Reshaping a minibinder against a bacterial RidA family protein

The target was a bacterial RidA family protein: MKKTGYNTENLGQLPWFNWGLDVSGAKDFFFVTGTCDYNHKGVIKNPNDPIGQTKQILAYMEEVFSQAGYTKQDIVAINWCVTKDVNPAQTRAILKVWEDYIDDLEVKPSGGTWKYIHALIDPGMMVELELILAR

The starting binder had this sequence: SEAEFMIELIEDVKELVEALKNSGMPSEETYEQFKKSAEWFKEEAKKHPDNKELQKEVEEFAEAVDEYLAALLALNQ

Co-folded model of the target and the binder:
Amino acid sequence: MKKTGYNTENLGQLPWFNWGLDVSGAKDFFFVTGTCDYNHKGVIKNPNDPIGQTKQILAYMEEVFSQAGYTKQDIVAINWCVTKDVNPAQTRAILKVWEDYIDDLEVKPSGGTWKYIHALIDPGMMVELELILAR
Amino acid sequence: SEAEFMIELIEDVKELVEALKNSGMPSEETYEQFKKSAEWFKEEAKKHPDNKELQKEVEEFAEAVDEYLAALLALNQ
């Protein structure tokens, strides 16, 4: 498998994602279901803490995709949902958590779409992430 | 550390406040969001009460938001 980032100088230079990501020769794909900080007992471990929720979500997603032998090096795309209660400072903090998480990737994934939505499926959920992996 | 993370974050968001203020198009909606960010930084800084640099950064951010409001009010005159 080969990953090639594509960018344009007419869009900002951003070290934490590629504007386009070409994935060629991939044989296997893994699609992570939209994940919240919400465990099997219905507990949000980081109430009113969208940054903590993001960290917990990344840990849950890694638990899931590692069972199939994938690693974070295989991430090719992310998509974001945050509730309207996430303010601009918290948005930047969430992005920084992600940047730190992917900092050691040789080829950065596609950045996806950041969406501010009214609410997630249950009260107290402030962040929902979705990943696509390929190898 | 968490305090150093918060200081870097405050500086990043302060740059955004300044950039949008200097764009010539400040808005009430954006001001309200920056005000919420300032309130959140103030609450987070309570977790590190002995960190003088963090406390100063929180105060400077609040001042930047006040300057954003001043620019908004001047535009609407």
């Amino acid at each position: 498998m080969k990953k090639t980032g594509y960018n344009t100088e007419n869009l900002g230079q951003l070290p934490w994602f590629n504007w386009g990501l070409d994935v060629s020769g991939a044989k296997d794909f893994f699609f992570v279901t939209g994940t919240c900080d919400y465990n099997h007992k219905g507990v949000i471990k980081n109430p009113n803490d969208p940054i903590g929720q993001t960290k917990q979500i990344l840990a849950y997603m890694e638990e899931v995709f590692s069972q199939a032998g994938y690693t974070k090096q295989d991430i090719v795309a992310i998509n974001w949902c945050v509730t309207k209660d996430v303010n601009p400072a918290q948005t930047r903090a969430i992005l920084k958590v992600w940047e730190d998480y992917i900092d050691d990737l040789e080829v950065k994934p596609s950045g996806g779409t950041w969406k501010y939505i009214h609410a997630l499926i249950d009260p107290g959920m402030m962040v929902e992430l979705e990943l696509i992996l390929a190898r | 550390s968490e305090a150093e993370f918060m200081i870097e974050l405050i500086e990043d968001v302060k740059e955004l406040v300044e950039a949008l203020k200097n764009s010539g198009m400040p808005s009430e909606e954006t001001y309200e969001q920056f005000k919420k960010s300032a309130e959140w930084f103030k609450e987070e800084a309570k977790k590190h009460p002995d960190n003088k640099e963090l406390q100063k950064e929180v105060e400077e951010f609040a001042e930047a938001v006040d300057e954003y409001l001043a620019a908004l009010l001047a535009l609407n005159q």

All structures here were computed, and every effect on binding was judged from those predictions rather than measured.

The first candidate combined L9N and W40L. The binder's Leu9 had rested against the target's Arg92 and Ala93, and Trp40 against its Ile51, Ala89 and Gln90. The pair was predicted to destabilize the complex severely, leaving no reliable binding mode. A polar asparagine and a smaller leucine probably gave up too much hydrophobic surface, and the starting design remained the incumbent.

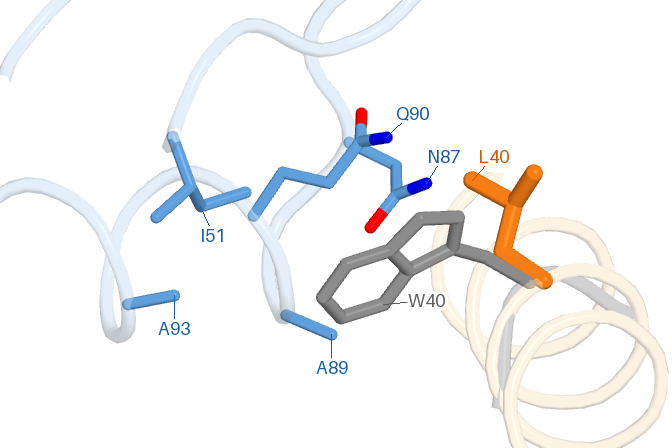
W40L near the target's Ile51, Ala89 and Gln90, with the old side chain gray, the new one orange and target residues blue. Only one of the repeated predictions is pictured each time, with dashes for its possible hydrogen bonds; a bond that most other predictions lack is treated as absent in the text.

Next came Q33R and E60L. Gln33, on the binder's second helix, had touched the target's Pro88, while Glu60, on the third, had no lasting target contact. These swaps were predicted to stabilize the complex and were kept. Arg33 still met Pro88, but also lay against the target's Tyr116 and hydrogen-bonded to it and to the Val86 backbone, while the binder's Lys36 gained contact with Asn87. Arginine's reach was a plausible cause, though it was not tested alone.

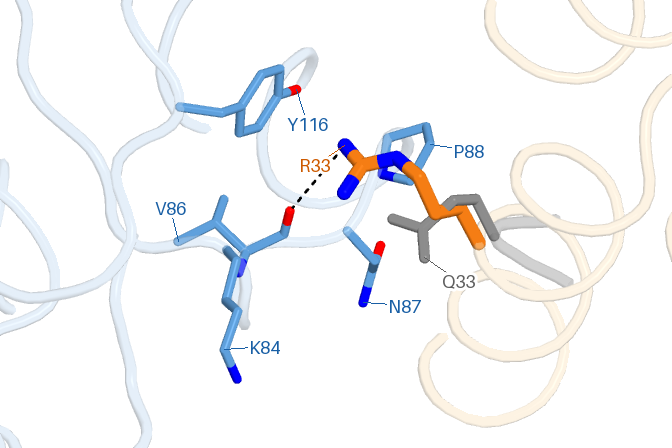
Q33R beside the target's Val86, Pro88 and Tyr116.

E29Y and K36A changed one residue clear of the target and the lysine touching its Asn87. Predicted stability was essentially unchanged, so the incumbent stayed. Tyr29 found no partner and Ala36 only grazed Asn87, suggesting that the lysine's contact mattered little.

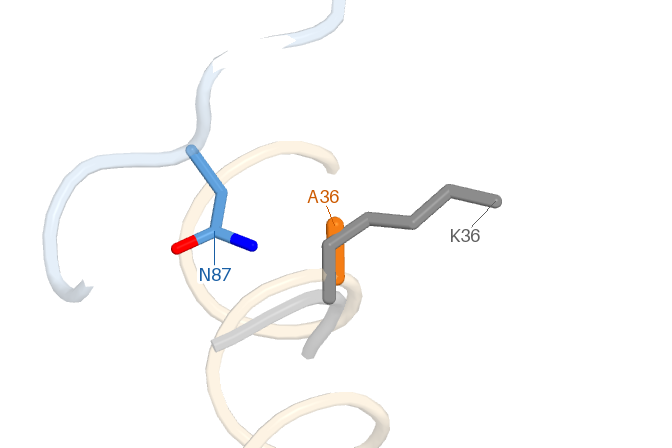
K36A beside the target's Asn87.

Another candidate paired L9V with S37A. Leu9 had covered the target's Arg92 and Ala93; Ser37 had sat against Ala89, hydrogen-bonding to its backbone and to Asn87. The complex was predicted to be about as stable as before, and neither swap was kept. Val9 held leucine's contacts and added the target's Lys96, while Ala37 touched Ala89 without the hydrogen bonds. Gains along the first helix, including a salt bridge from Glu8 to Lys96, may have offset that loss.

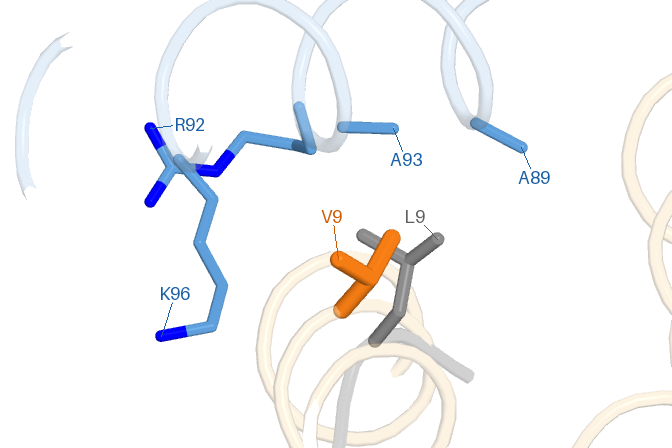
L9V among the target's Ala89, Arg92, Ala93 and Lys96.

F5Y and L9Q both fell on the first helix, where Phe5 had lain against the target's Ala93 and Lys96, and Leu9 against Arg92 and Ala93. Together they were predicted to destabilize the complex. Tyr5 retained only Lys96, and Gln9 only Arg92. Both had left Ala93, whose methyl group probably favored a nonpolar neighbor.

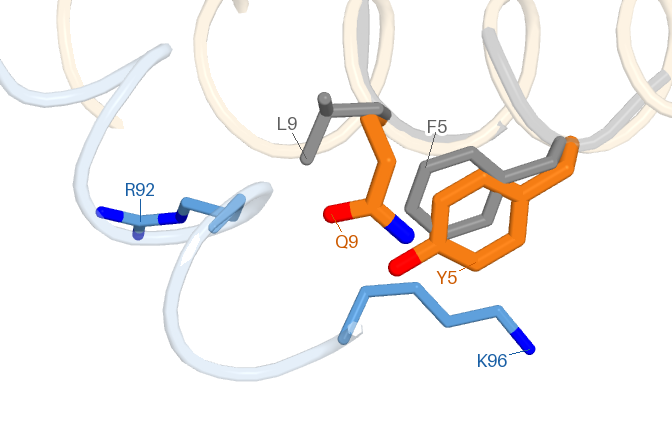
F5Y and L9Q beside the target's Arg92 and Lys96.

With F5N and F41V, the binder replaced the rings touching the target's Ala93 and Lys96 and its Ala89, respectively. The prediction was a less stable complex. Asn5 made no lasting contact, Val41 hardly reached Ala89, and the binder's Leu9 lost its partners too. A new salt bridge from Glu15 to the target's Arg92 apparently could not repay the lost packing.

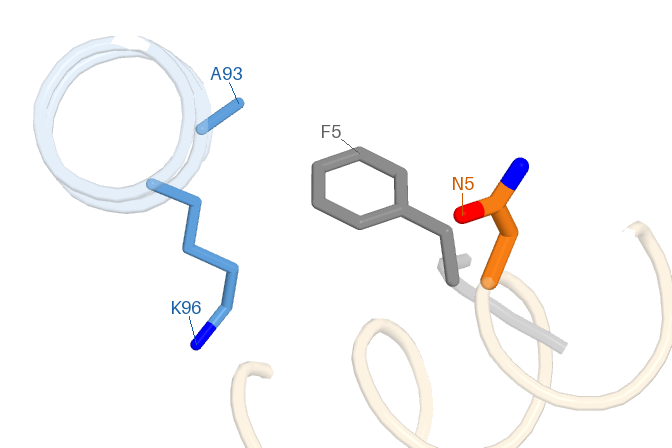
F5N near the target's Ala93 and Lys96.

The following candidate carried F34Y and S37L. Phe34 had leaned on the target's Pro88, and Ser37 had bonded to Asn87 and Ala89. Strong destabilization was predicted, with no dependable placement of the binder. Serine sat close against the target's backbone, so leucine likely had too little room.

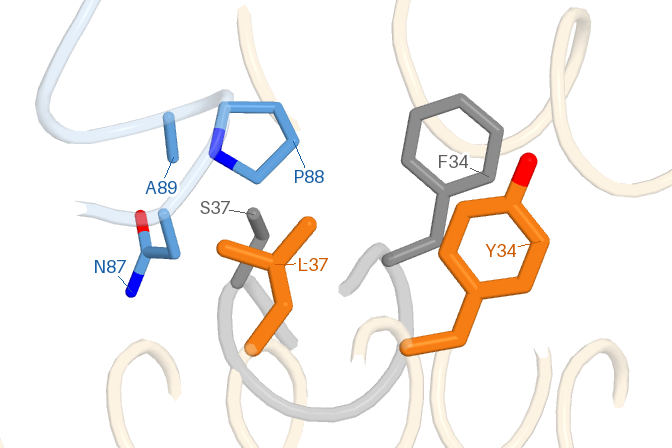
S37L and F34Y by the target's Asn87, Pro88 and Ala89.

F5M, F34N and S37A altered the residues facing the target's Ala93 and Lys96, its Pro88, and its Asn87 and Ala89, in that order. This trio was predicted to destabilize the complex greatly, and its docking was uncertain. Since Ala37 had been tolerated earlier, suspicion fell on removing the ring against Pro88, though the swaps could not be separated.

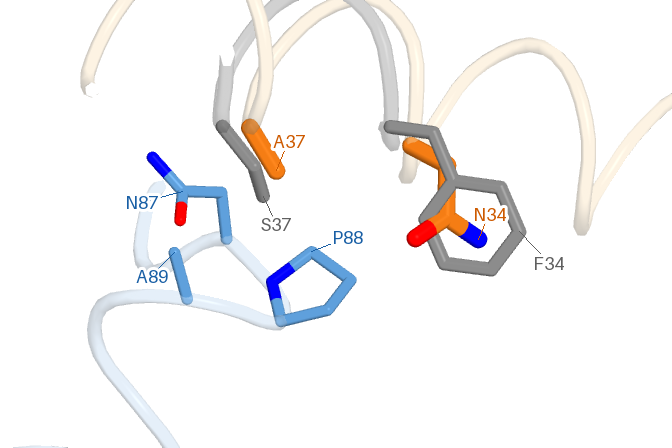
S37A and F34N by the target's Asn87, Pro88 and Ala89.

Then came R33W and W40Y. Arg33 had engaged the target's Val86, Pro88 and Tyr116, and Trp40 had spanned Ile51, Ala89 and Gln90. The complex was predicted to be far less stable, with no convincing arrangement. A rigid ring at 33 might have fitted poorly, or tyrosine might have covered too little of tryptophan's patch.

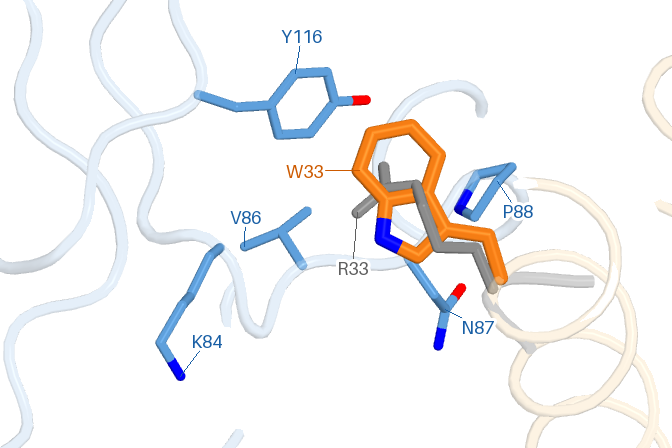
R33W near the target's Val86, Pro88 and Tyr116.

L16S was joined with F34Y. Leu16 had only brushed the target's Arg92, while Phe34 had rested on Pro88. Here the swaps were predicted to stabilize the complex, and the candidate became the incumbent. Tyr34 stayed on Pro88 and Ser16 made no lasting contact, so the contacts did not explain the gain. Tyrosine's acceptance did point to Leu37 as the trouble in their earlier pairing.

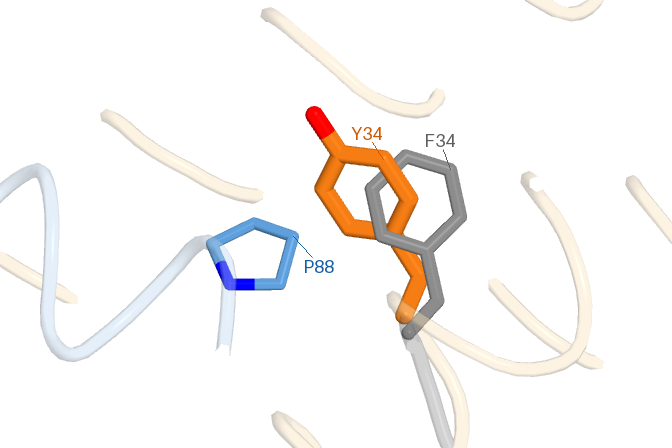
F34Y beside the target's Pro88.

The next candidate brought together D12L, R33V and W40Y. Asp12 had skimmed the target's Arg92 and Lys96, Arg33 had met Pro88 and Tyr116, and Trp40 had covered Ile51, Ala89 and Gln90. A large destabilization was predicted, and no trustworthy pose emerged. Losing tryptophan was again a suspect, as were the shortened residue 33 and the removal of an acid near two positive charges.

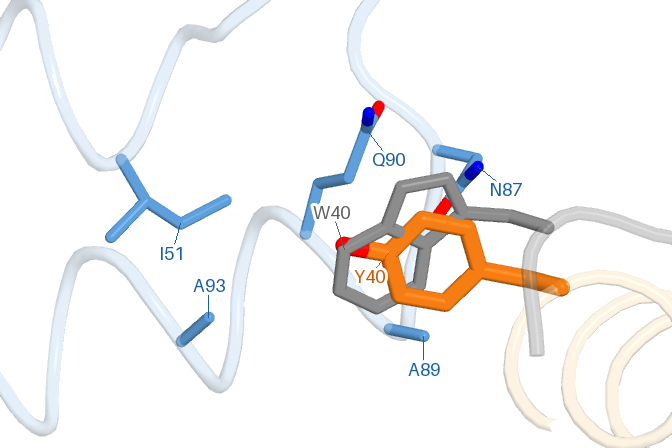
W40Y near the target's Ile51, Ala89 and Gln90.

F5L came with E67R and L73I. Phe5 had touched the target's Ala93 and Lys96; the other two, on the third helix, had no regular target partners. The swaps made little difference to predicted stability and were not retained. None of the new residues held a contact, but the binder's Asp12 formed a salt bridge with Arg92, perhaps compensating for the ring.

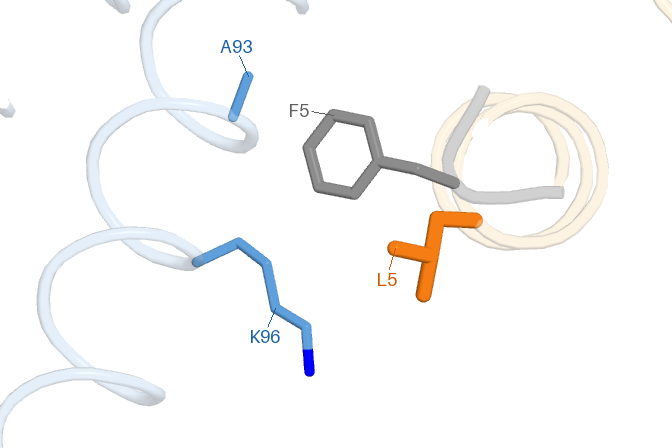
F5L near the target's Ala93 and Lys96.

In E8L with R33F, the glutamate had no persistent contact in the incumbent, while the arginine had touched the target's Pro88 and hydrogen-bonded to Tyr116. The pair was predicted to destabilize the complex sharply. With no credible pose, the cause was unclear, but both swaps traded a charge for a hydrophobic group, and Glu8 had sometimes paired with the target's Lys96.

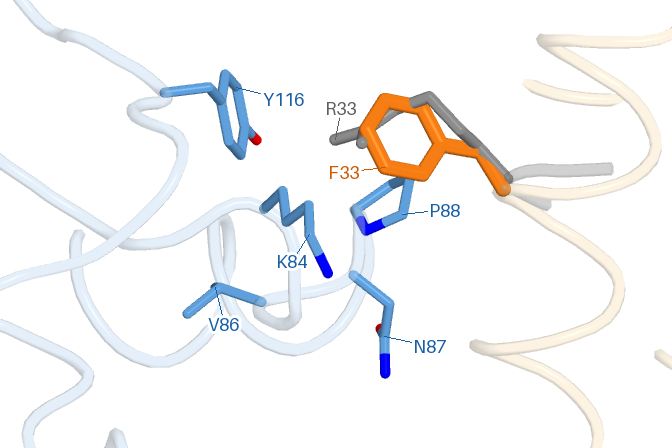
R33F near the target's Val86, Pro88 and Tyr116.

E8F, K36R and F41W followed. Glu8 had been largely free, Lys36 had grazed the target's Asn87, and Phe41 had pressed on Ala89. Predicted stability dropped steeply, and the binder could not be placed with confidence. All three side chains grew, and tryptophan may have crowded the space around Ala89.

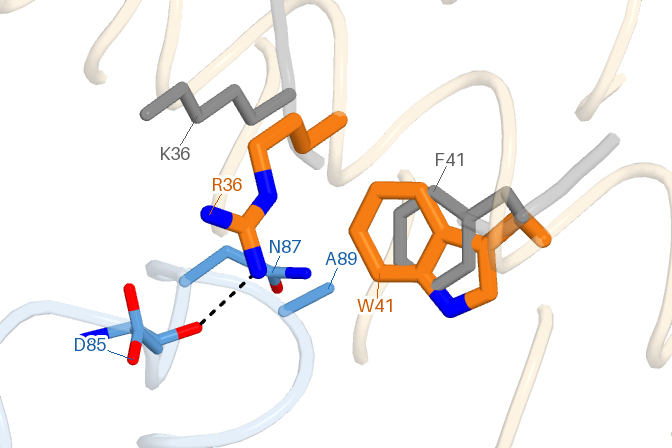
K36R and F41W near the target's Asp85, Asn87 and Ala89.

F41W appeared again with L9R, changing the binder's contacts with the target's Ala89 and with its Arg92 and Ala93. This too was predicted to destabilize the complex heavily, leaving the binding mode unresolved. Besides tryptophan's bulk, a positive charge beside the target's Arg92 and Lys96 was a likely liability.

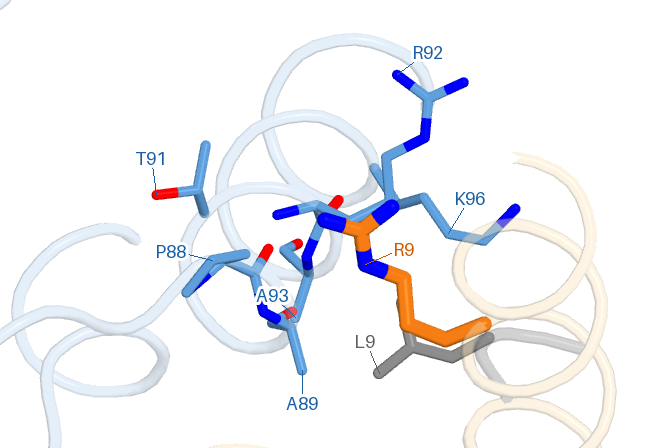
L9R near the target's Arg92, Ala93 and Lys96.

Another pairing was F5M and S37F. Phe5 had lain on the target's Ala93 and Lys96, and Ser37 had bonded to Asn87 and Ala89. The computed complex was strongly destabilized and had no reliable geometry. Like leucine, phenylalanine was probably too big for position 37.

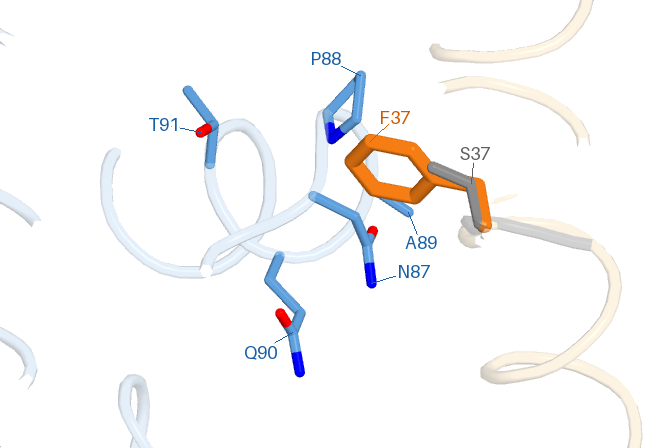
S37F near the target's Asn87, Pro88 and Ala89.

F5M, L9V and F41L replaced three hydrophobic residues, which between them had touched the target's Ala89, Arg92, Ala93 and Lys96. The combination was predicted to stabilize the complex, and it took over as incumbent. Met5 met Lys96, Val9 reached Ala89 as well as Arg92 and Ala93, and Leu41 stayed on Ala89. The binder's Glu8 also formed a salt bridge with Lys96. Trimmer nonpolar side chains may have let the helices settle more snugly, though no single swap could be credited.

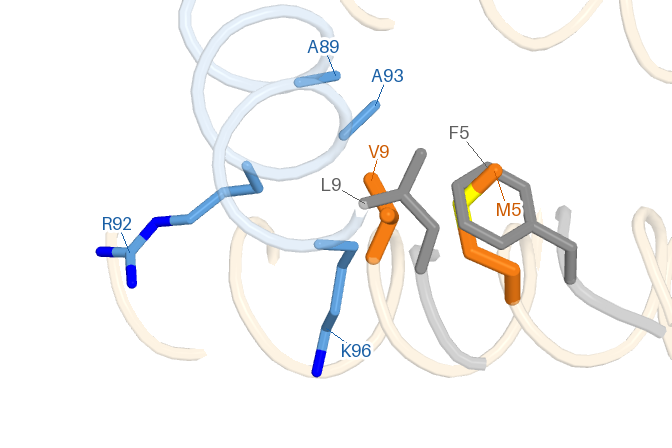
L9V and F5M among the target's Ala89, Arg92, Ala93 and Lys96.

Next were I10A, S16I and R33K. Ile10 had no lasting target contact, Ser16 by now hydrogen-bonded to the target's Arg92, and Arg33 engaged Val86, Pro88 and Tyr116. Further stabilization was predicted, and all three were carried forward. Yet Ala10 stayed clear of the target, Ile16 only brushed Arg92, and Lys33 kept just Pro88. The contacts left this gain unexplained, but suggested that arginine's hydrogen bonds were dispensable.

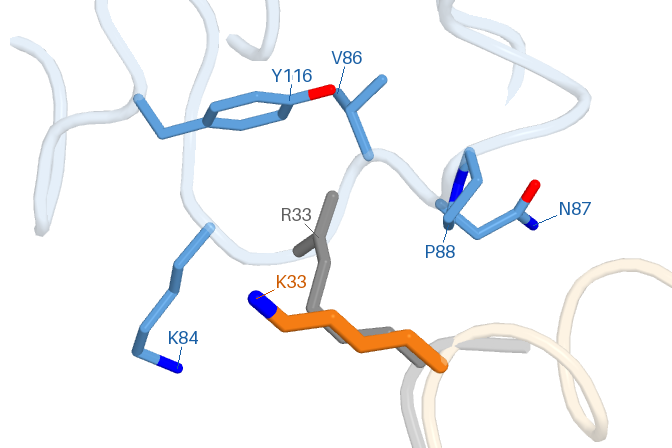
R33K near the target's Val86, Pro88 and Tyr116.

K33Y and S37R changed the lysine on the target's Pro88 and the serine bonded to Asn87 and Ala89. They were predicted to destabilize the complex drastically, with no well-defined pose, and the incumbent stood. Bulk at 37 and a ring at 33 both echoed earlier losses.

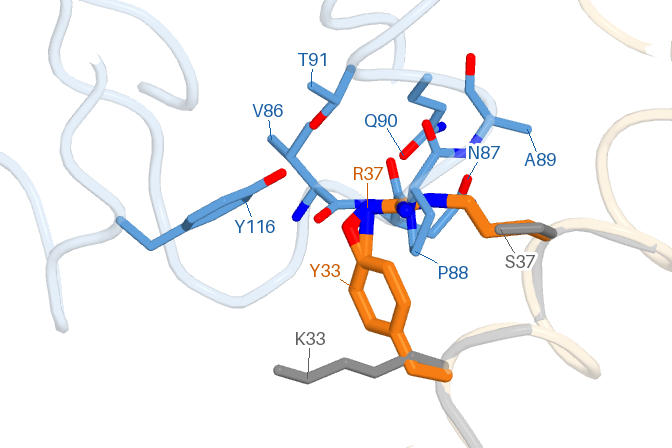
S37R and K33Y near the target's Asn87, Pro88, Ala89 and Tyr116.

The best design therefore carried F5M, L9V, I10A, L16I, Q33K, F34Y, F41L and E60L, and was confidently predicted to form a far more stable complex than the starting binder: SEAEMMIEVAEDVKEIVEALKNSGMPSEETYEKYKKSAEWLKEEAKKHPDNKELQKEVELFAEAVDEYLAALLALNQ

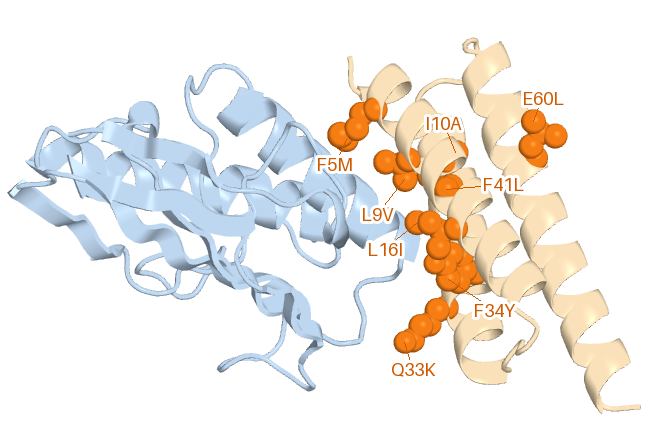
The final complex, with the target pale blue, the binder pale orange and the changed side chains as orange spheres.

The predictions favored a binder whose first two helices closed around the target's Pro88, Ala89, Arg92 and Ala93. On the second helix, that meant tryptophan at 40 across Ile51, Ala89 and Gln90, an aromatic ring at 34 on Pro88, and a long, flexible lysine or arginine at 33. Position 37 needed to stay small, with serine supplying hydrogen bonds, and leucine or phenylalanine suited 41. On the first helix, the predictions favored nonpolar residues at 5, 9 and 13, with Glu8 and Asp12 pairing with the target's Lys96.

The swaps to avoid were polar or charged residues at 9, bulk at 37, rings at 33, tryptophan at 41, and smaller residues at 40. Each was tested only alongside other swaps, so these cautions rested on recurring patterns in the predictions.